Student: The target is the copper(I)-binding protein from Modestobacter sp. DSM 44400.

Target sequence: MQGGAIGPDAPVGEDVKLRQVQLEYPLDGVDQVGEEARLVLGLANTGTTADTLTEVSGPDFADATVPGGGDLALTVEANDNLYVGAEGMPVIVLEDLQTELRSSESIPVTFTFAEAGEVTIDAMVAAEGQDPVPTYDFPDPAEDPSPEDG

Starting binder sequence: SRYSYERAKAFFEYLSILAEEDPREAVFELQMFASFSPKGFRDAVKIYAKRHPKKLIKLLEKVRPYISSTNEYNPFNREMLEEIIEYAKRQQ

Co-folded model of the target and the binder:
Amino acid sequence: MQGGAIGPDAPVGEDVKLRQVQLEYPLDGVDQVGEEARLVLGLANTGTTADTLTEVSGPDFADATVPGGGDLALTVEANDNLYVGAEGMPVIVLEDLQTELRSSESIPVTFTFAEAGEVTIDAMVAAEGQDPVPTYDFPDPAEDPSPEDG
Amino acid sequence: SRYSYERAKAFFEYLSILAEEDPREAVFELQMFASFSPKGFRDAVKIYAKRHPKKLIKLLEKVRPYISSTNEYNPFNREMLEEIIEYAKRQQ
């Protein structure tokens, strides 16, 4: 199985890691200036205390928010992960883009944590239909050797 | 189609190898799958558990210490881990 996805990983201090950072494919093929983009990533915390993502910033958007209008405050517990952008999970929206964005284009995004500090990473726009989960491509399964299906 | 068995097998056997060297990475992969493809995850688990229940239990026991019971944001939390182990035990 291939590990790895579009978008990079990056450590934040000693205990936190950003995983597979990307921007969702835009509905109309391009995110226009003034529009928004959605972040998808994993947050991993291998430390012994919780940490909180308190700011997401960059030169190519005006603000980053969680829907519902509150301050951005996403806590990743000790020895745990948080998955941004999955169904039922928190979503981070980059608002008021200062540049157009198309698939495979990227912008620098800075992630600031209360304990771990900050890191800047290039967030790349996913391809249309790109799955954020690593997948195998299997050949056409003309014959499955499973006896249970028998 | 039946190709999901080969995908499930490949995934869980890869995770079993990964968990021996880096169980936190194995947890990340499990939780990414469960979070971004919950139906696919449930199907993969059922398929693999029915054919390889002992291997699945071994994997889940290896990663158990790295899954927090307080993480309500994650569909593969401590509760789900225990449910899958119990399911796999019934397939033996």

All structures and binding results discussed here are computed predictions, not laboratory measurements.

The first step makes one edit to the parent sequence, Phe36Leu. Phe36 is in the binder's helix 2 and packs against the target's Val40, Gly85, Ala86, Pro132 and Val133. What happens when it becomes Leu?

Tutor: Predicted affinity is lower, so the parent sequence stays as it was. The model finds no dependable placement for the edited binder, so there are no new contacts to read. Leu is still greasy, but it is smaller and lacks an aromatic ring, which probably suits this broad nonpolar patch less well.

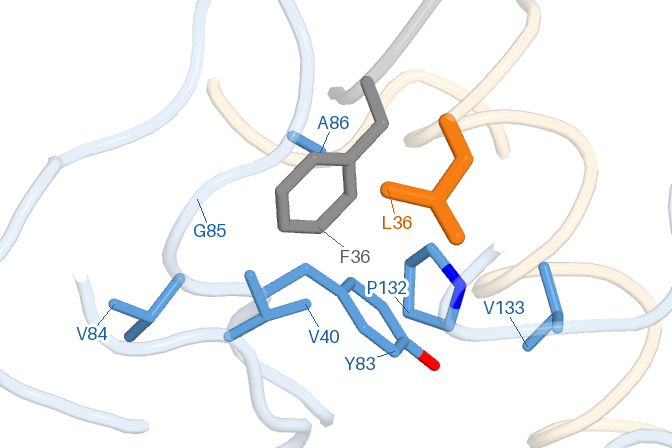
Close-up of Phe36Leu, with the old side chain gray, the new one orange and the target's residues, including Val40, Ala86, Pro132 and Val133, blue. Only one of the repeated predictions is pictured each time, with dashes for its possible hydrogen bonds; a bond that most other predictions lack is treated as absent in the text.

Student: The next step combines Glu25Tyr, Glu29Lys, Tyr66Phe and Tyr73Phe. In the parent sequence, the binder's Glu25 forms a salt bridge with the target's Arg19. The other three make only glancing contacts: Glu29 with Pro134, Tyr66 with Asn79 and Tyr73 with Met89. How does the set do?

Tutor: The set has lower predicted affinity, and the parent sequence is kept. Again the model gives no reliable pose. Tyr25 cannot replace the negative charge that faced Arg19, which may contribute, but four edits came together and the blame cannot be assigned.

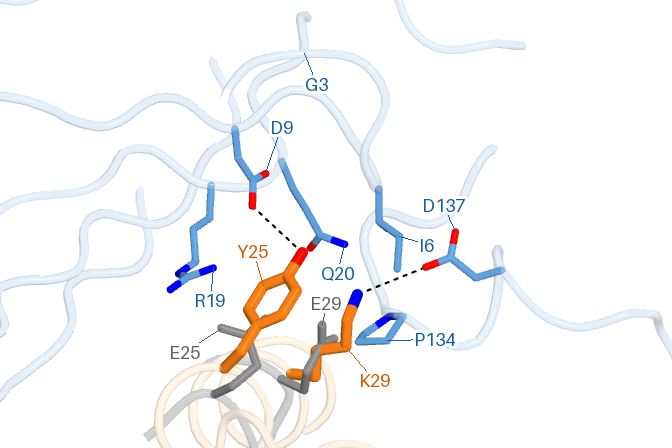
Close-up of Glu25Tyr and Glu29Lys, with the target's Arg19, Gln20 and Pro134 among the residues drawn.

Student: Now Arg2Val alone. Arg2 lies in a loop near the start of the binder and just reaches the target's Pro141. Does losing its charge matter?

Tutor: Predicted affinity is essentially unchanged, so the edit is not carried forward. Val2 has no lasting contact with the target, and the binder's Arg7 also stops packing on the target's Phe138. Since Arg2 had so little contact to begin with, a small effect is reasonable.

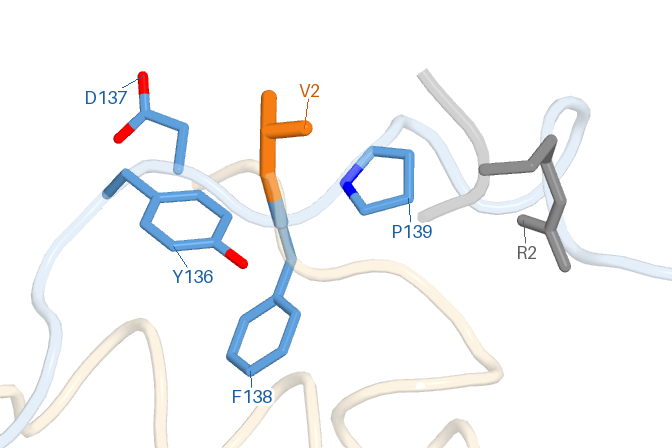
Close-up of Arg2Val, with the old binder laid onto the new pose and the target's Tyr136, Asp137, Phe138 and Pro139 drawn.

Student: Next is Gln31Asp. The binder's Gln31, in helix 2, hydrogen-bonds to the target's Asn81 and Tyr83 and also packs on Tyr83. What does Asp do there?

Tutor: It gives lower predicted affinity, and Gln31 stays. No trustworthy pose comes out, so the fate of those hydrogen bonds is unknown. Asp is shorter than Gln and negatively charged, and the target's own Asp80 is nearby, so a poorer match is a fair inference.

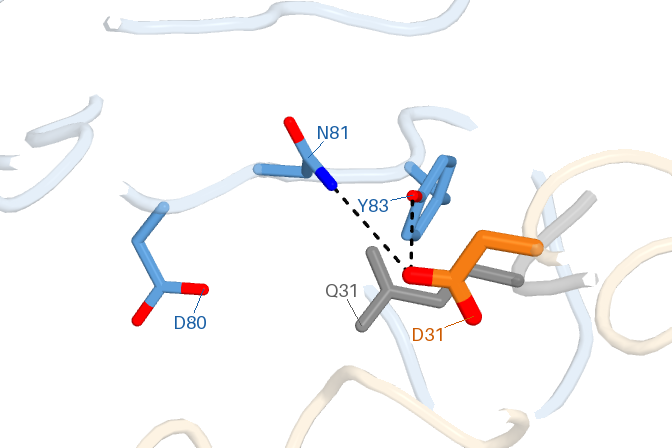
Close-up of Gln31Asp beside the target's Asp80, Asn81 and Tyr83.

Student: The same position then gets the opposite charge, Gln31Arg, replacing the same contacts with Asn81 and Tyr83. Is that any different?

Tutor: Not in direction: predicted affinity is lower here too, and the parent sequence is unchanged. The modelled pose is again too uncertain to interpret. As both charges fare worse, the uncharged polar side chain of Gln probably matters at this spot.

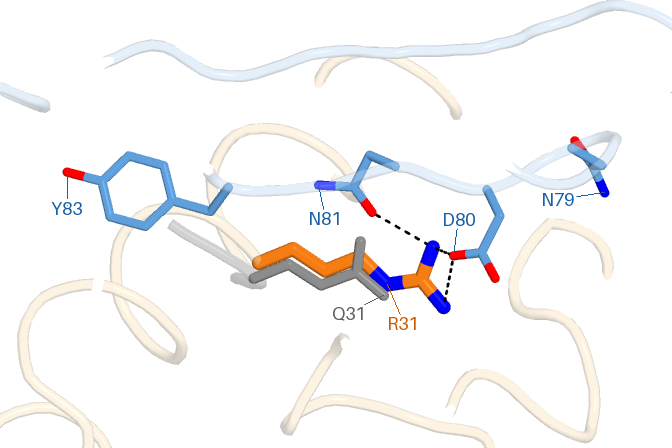
Close-up of Gln31Arg beside the target's Asn79, Asp80, Asn81 and Tyr83.

Student: Then comes Arg7Glu, a full charge reversal in helix 1. The binder's Arg7 packs on the target's Phe138. What follows?

Tutor: Hardly any change in predicted affinity, so Arg7 remains. Glu7 still packs on Phe138. Elsewhere, the binder's Tyr14 gains packing on the target's Tyr136, while Phe36 loses its contact with Val133. The contact with Phe138 seems not to depend on the sign of the charge, since both side chains can lie against it.

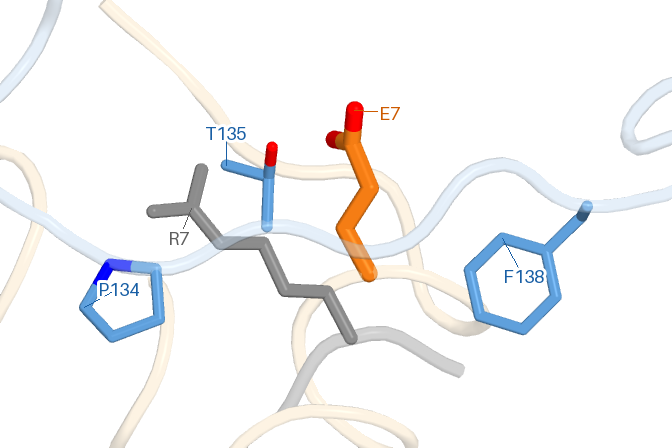
Close-up of Arg7Glu near the target's Pro134, Thr135 and Phe138.

Student: The following step has four edits: Arg24Met, Phe33Ser, Lys50Arg and Tyr73Phe. The binder's Arg24 packs on the target's Thr46 and hydrogen-bonds to Asn79. Phe33 lightly touches Val133, Tyr73 lightly touches Met89, and Lys50 has no steady contact. What is the result?

Tutor: Predicted affinity is lower, and none of the four is adopted. The model does not settle on a pose. Met24 is uncharged and cannot keep Arg24's hydrogen bond to Asn79, which may be part of the cost, though this step cannot separate it from the other edits.

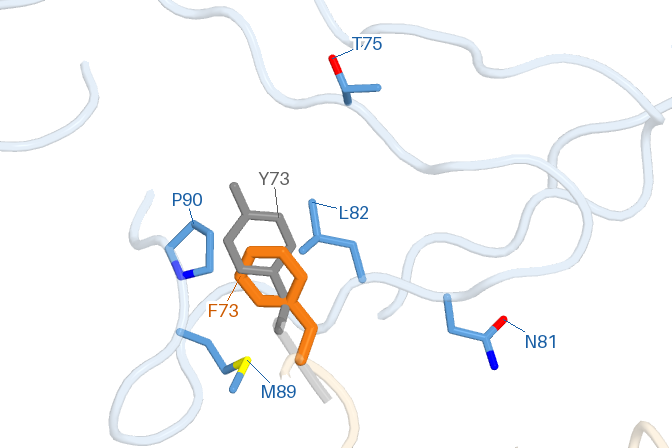
Close-up of Tyr73Phe, with the target's Leu82, Met89 and Pro90 among the residues drawn.

Student: Another set of four: Glu6Met, Arg24His, Gln31Leu and Thr70Asp. Arg24 and Gln31 have the contacts already described. Glu6 has none that last, and Thr70 only grazes the target's Glu77. How does this set compare?

Tutor: It too has lower predicted affinity, so the parent sequence stands. There is no dependable pose. Two polar contact residues change at once: His is shorter than Arg, and Leu cannot hydrogen-bond through its side chain. Either could hurt, but the step does not show which does.

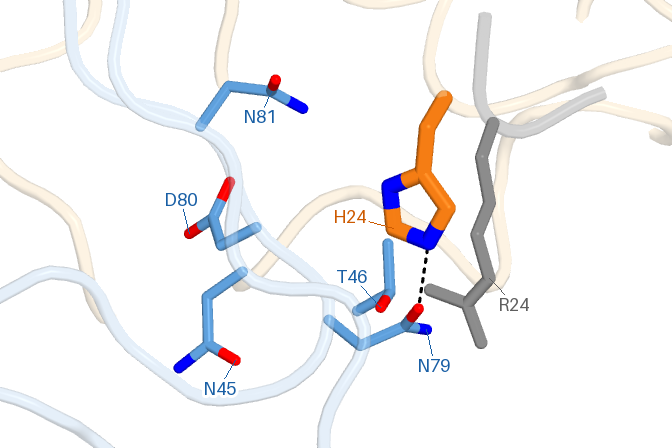
Close-up of Arg24His, with the target's Thr46, Asn79, Asp80 and Asn81 among the residues drawn.

Student: Now Lys50Met with Asn71Val. Lys50 has no steady contact. The binder's Asn71, in a loop, hydrogen-bonds to the target's Asp80 and to the backbone of Asn81, and packs on Asp80. Is that loop contact important?

Tutor: Predicted affinity barely moves, and the pair is not carried forward. Neither Met50 nor Val71 has a steady contact, so Asn71's interactions are gone. The pose shifts, Tyr73 now packs on the target's Pro90, and Phe36 loses Val133. The contacts do not explain why so visible a loss costs so little.

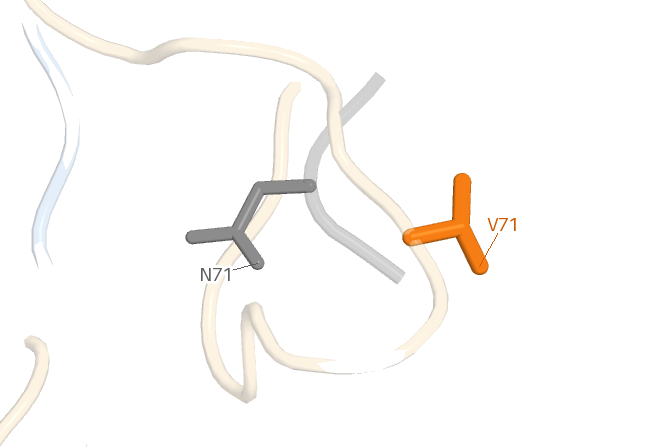
Close-up of Asn71Val, with the old binder laid onto the new pose and no target residue near enough to be drawn.

Student: Next, Ser37Arg. Ser37 sits in the loop just after helix 2 and has no steady contact with the target. What does a long, positive side chain do there?

Tutor: Predicted affinity is higher, and Arg37 joins the parent sequence. It forms a salt bridge with the target's Asp131 and packs on Asp131 and Val133, while the binder's Pro75 gives up its packing on Met89. The likely reason is charge: a positive side chain now meets a negative one where Ser had nothing to offer.

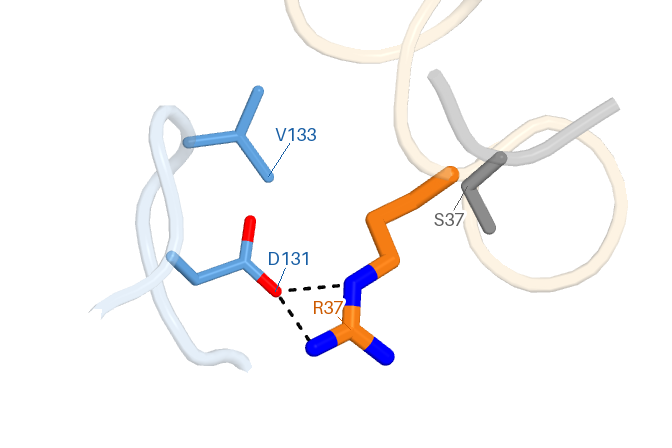
Close-up of Ser37Arg with the target's Asp131 and Val133.

Student: With Arg37 in place, the next edit is Arg24Asn. Arg24 still packs on the target's Thr46 and hydrogen-bonds to Asn79. Can a shorter polar residue stand in?

Tutor: The prediction says no: affinity is lower, and Arg24 is kept. The pose is not clear enough to show what Asn24 touches. Asn is polar but much shorter and uncharged, so it probably cannot do what Arg does here. This time the edit is alone, so the loss belongs to position 24.

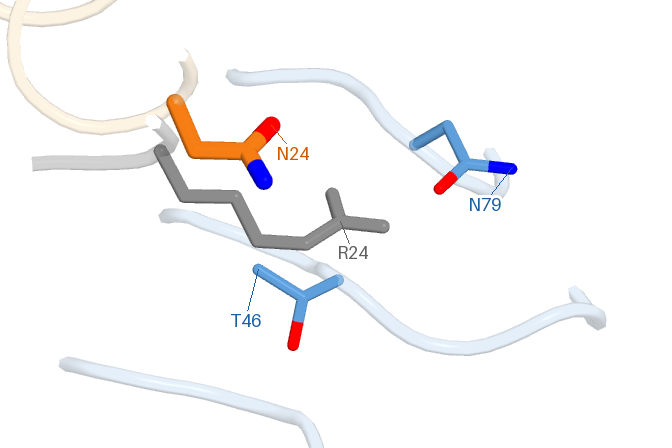
Close-up of Arg24Asn with the target's Thr46 and Asn79.

Student: Then Phe28Ile. The binder's Phe28, in helix 2, packs on the target's Arg19, Gln20 and Tyr83. Is another nonpolar residue enough?

Tutor: Predicted affinity is lower, so Phe28 stays. This pose can be read: it shifts, and Ile28 packs on Arg19 and Ala44 but no longer on Gln20 or Tyr83. Nearby, the binder's Glu25 pairs with Lys17, Glu29 pairs with Arg19, and Met32 reaches Gln20, while Arg7 loses Asp137. Those new contacts do not make up the difference, perhaps because Ile lacks the flat aromatic face of Phe.

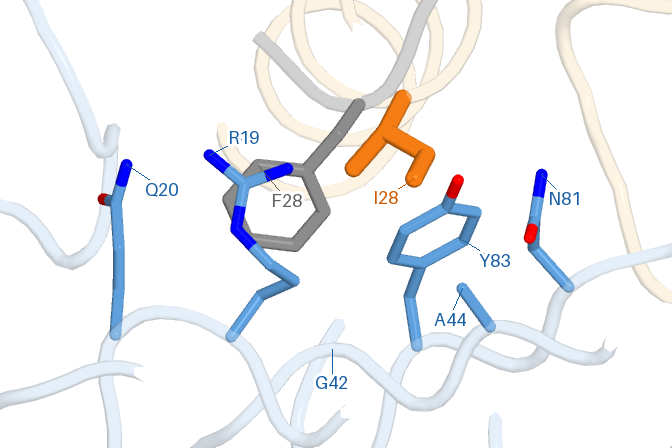
Close-up of Phe28Ile, with the target's Arg19, Gln20, Ala44 and Tyr83 among the residues drawn.

Student: Now Met32Trp. The binder's Met32, also in helix 2, packs on the target's Tyr83, Pro132 and Val133. What does the larger residue bring?

Tutor: Higher predicted affinity, and Trp32 enters the parent sequence. It keeps all three contacts, adds Gln20, Val40, Leu41 and Gly42, and hydrogen-bonds to the backbone of Pro132. Asn74 also gains packing on Tyr83, while Arg7 loses Asp137. The wide aromatic surface of Trp probably covers more of this patch than Met can.

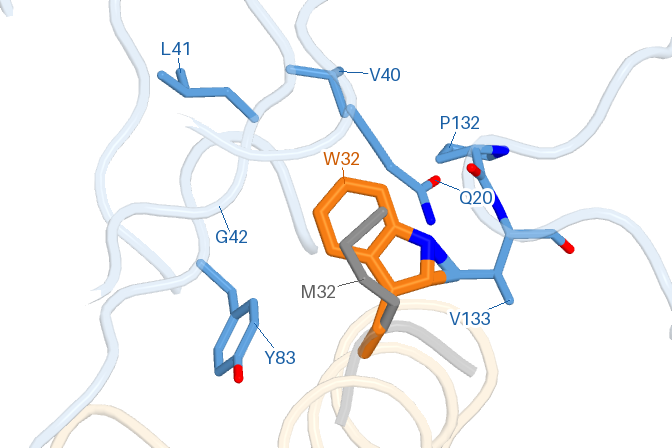
Close-up of Met32Trp, with the target's Gln20, Val40, Leu41, Tyr83 and Pro132 among the residues drawn.

Student: The next step groups Ala10Gly, Glu13Asp, Glu25Asp and Tyr73Ala. Ala10 and Glu13 have no steady contact, Glu25 has its salt bridge with the target's Arg19, and Tyr73 packs on Met89. What does the group do?

Tutor: Predicted affinity is higher, and all four edits are carried forward. Asp25 keeps the salt bridge with Arg19, as its negative charge allows. Ala73 only grazes Met89, and residues 10 and 13 still lack steady contacts. The pose shifts: Phe28 now packs on Gly42, and Asn74 hydrogen-bonds to Asp80 and to the backbone of Asn81. Which edit brings the gain is unknown.

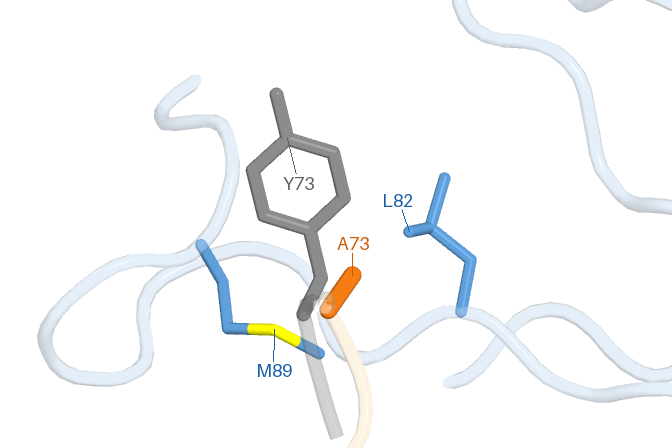
Close-up of Tyr73Ala, with the old binder laid onto the new pose and the target's Leu82 and Met89 drawn.

Student: Next is Trp32Phe. In the current parent sequence, Trp32 packs on the target's Gln20, Val40, Leu41, Tyr83 and Pro132. Would a smaller aromatic residue serve?

Tutor: Predicted affinity is much lower, so Trp32 remains. Phe32 holds Gln20, Tyr83 and Pro132 and picks up Val133, but misses Val40 and Leu41. Glu29 gains a hydrogen bond to Gln20, while Asn74 loses both its packing on Tyr83 and its bond to the backbone of Asn81. Being aromatic is apparently not enough; the size of Trp seems to count.

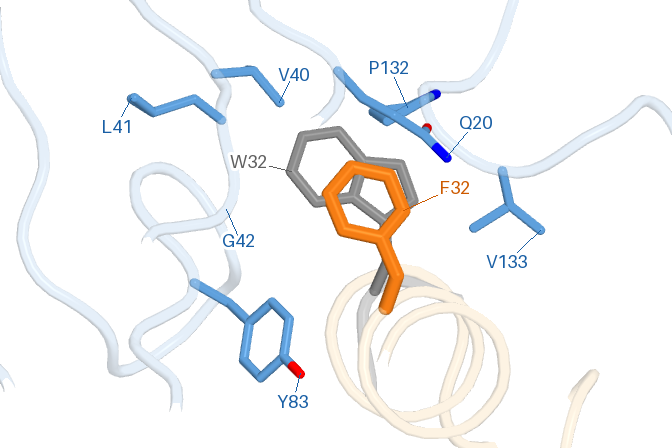
Close-up of Trp32Phe, with the target's Gln20, Val40, Leu41, Tyr83 and Pro132 among the residues drawn.

Student: Position 32 changes again in Trp32Met, together with Ala73Lys. Trp32 has the contacts just listed, and Ala73 only brushes Met89. What now?

Tutor: Again a large drop in predicted affinity, and neither edit is kept. Met32 packs only on Gln20 and Tyr83, and Lys73 does no more than Ala73 did. The pose shifts, and Asn74 loses the same two contacts as in the previous step. The smaller surface of Met32 is a plausible cause, but Lys73 may contribute.

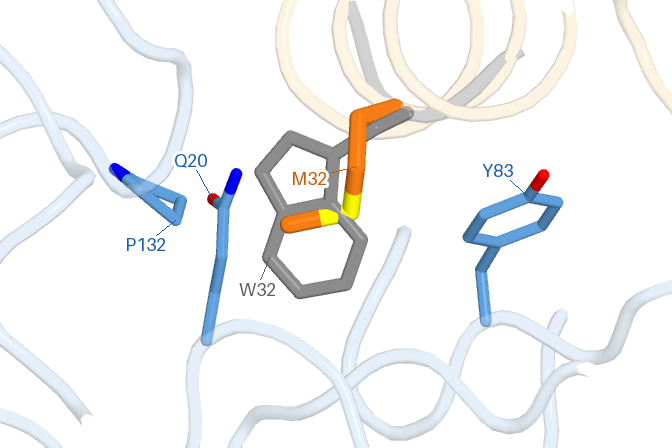
Close-up of Trp32Met, with the old binder laid onto the new pose and the target's Gln20, Tyr83 and Pro132 drawn.

Student: Then Ile17Tyr, in helix 1, where Ile17 has no steady contact with the target. Does an aromatic residue find something to hold?

Tutor: It does, yet predicted affinity stays about level, and Ile17 is retained. Tyr17 packs on the target's Phe138, and Arg7 gains a hydrogen bond to Thr135. The pose also shifts, and Asn74 loses its packing on Tyr83 and its bond to the backbone of Asn81. Those gains and losses may roughly cancel.

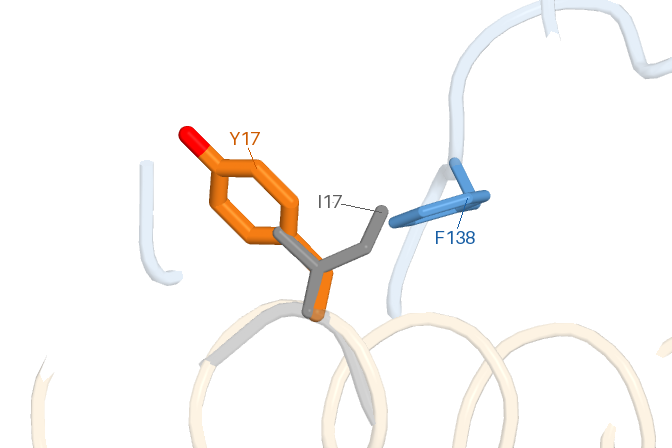
Close-up of Ile17Tyr, with the old binder laid onto the new pose and the target's Phe138 drawn.

Student: The next step pairs Glu72Lys with Asn74Leu. Glu72 has no steady contact. The binder's Asn74 hydrogen-bonds to the target's Asp80 and to the backbone of Asn81, and packs on Tyr83. What does the pair do?

Tutor: Predicted affinity is higher, and both edits are adopted. Leu74 gives up the hydrogen bonds but packs on Tyr83 and Met89, Lys72 still has no steady contact, and the shifted pose lets Ile17 pack on Phe138. Nonpolar Leu probably suits Met89 better than Asn does, though the pair was not tested apart.

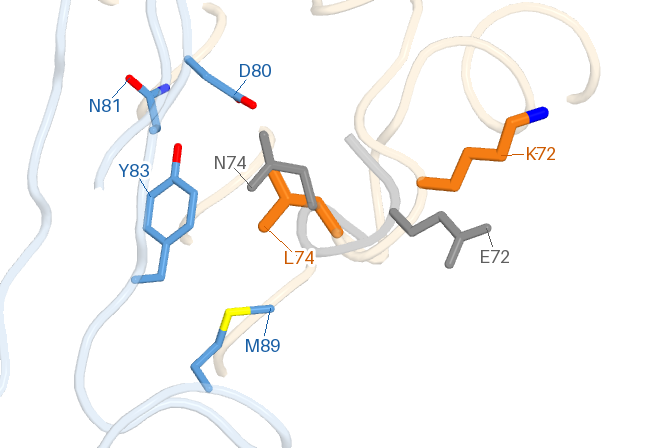
Close-up of Asn74Leu and Glu72Lys, with the old binder laid onto the new pose and the target's Asp80, Asn81, Tyr83 and Met89 drawn.

Student: Which sequence is the overall best, and how far is it from the start?

Tutor: It is the one from that last step, and its predicted affinity is much higher than the starting design's.

Final binder sequence: SRYSYERAKGFFDYLSILAEEDPRDAVFELQWFASFRPKGFRDAVKIYAKRHPKKLIKLLEKVRPYISSTNKALPFNREMLEEIIEYAKRQQ

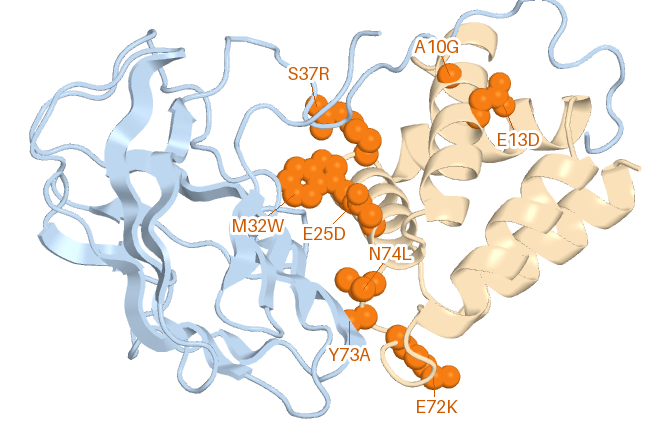
The whole final complex, with the target pale blue, the binder pale orange and the side chains that differ from the start shown as orange spheres.

Student: What, then, does this target want from a binder?

Tutor: The predictions favor a helix 2 that lays large aromatic side chains on the target's nonpolar surface. Trp32 is the clearest case, covering Gln20, Val40, Leu41, Tyr83 and Pro132; Phe does much worse there, as does Met in a paired edit. Phe28 and Phe36 also look worth keeping, since Ile at 28 and Leu at 36 each lower predicted affinity.

Between those rings, the polar contacts look specific. Position 31 favors Gln, facing Asn81 and Tyr83: Asp and Arg each do worse, as does a set containing Leu. Position 24 favors Arg, facing Thr46 and Asn79: Asn alone does worse, as do sets containing Met or His.

Charge should be matched to the target. Arg37 opposite Asp131 helps by itself. A negative residue at 25 can pair with Arg19, and Asp keeps that pairing within a favorable set, while a set containing Tyr25 does worse. At the edge, Leu74 against Tyr83 and Met89 looks promising, with the doubt that Lys72 came along.

Some positions seem more forgiving: single edits at 2, 7 and 17 hardly matter in the backgrounds tried, nor does Asn71Val alongside Lys50Met. So a new contact is no guarantee of a gain, nor a lost one of a penalty. What the predictions advise against is shrinking the helix 2 aromatics, or replacing Gln31 or Arg24.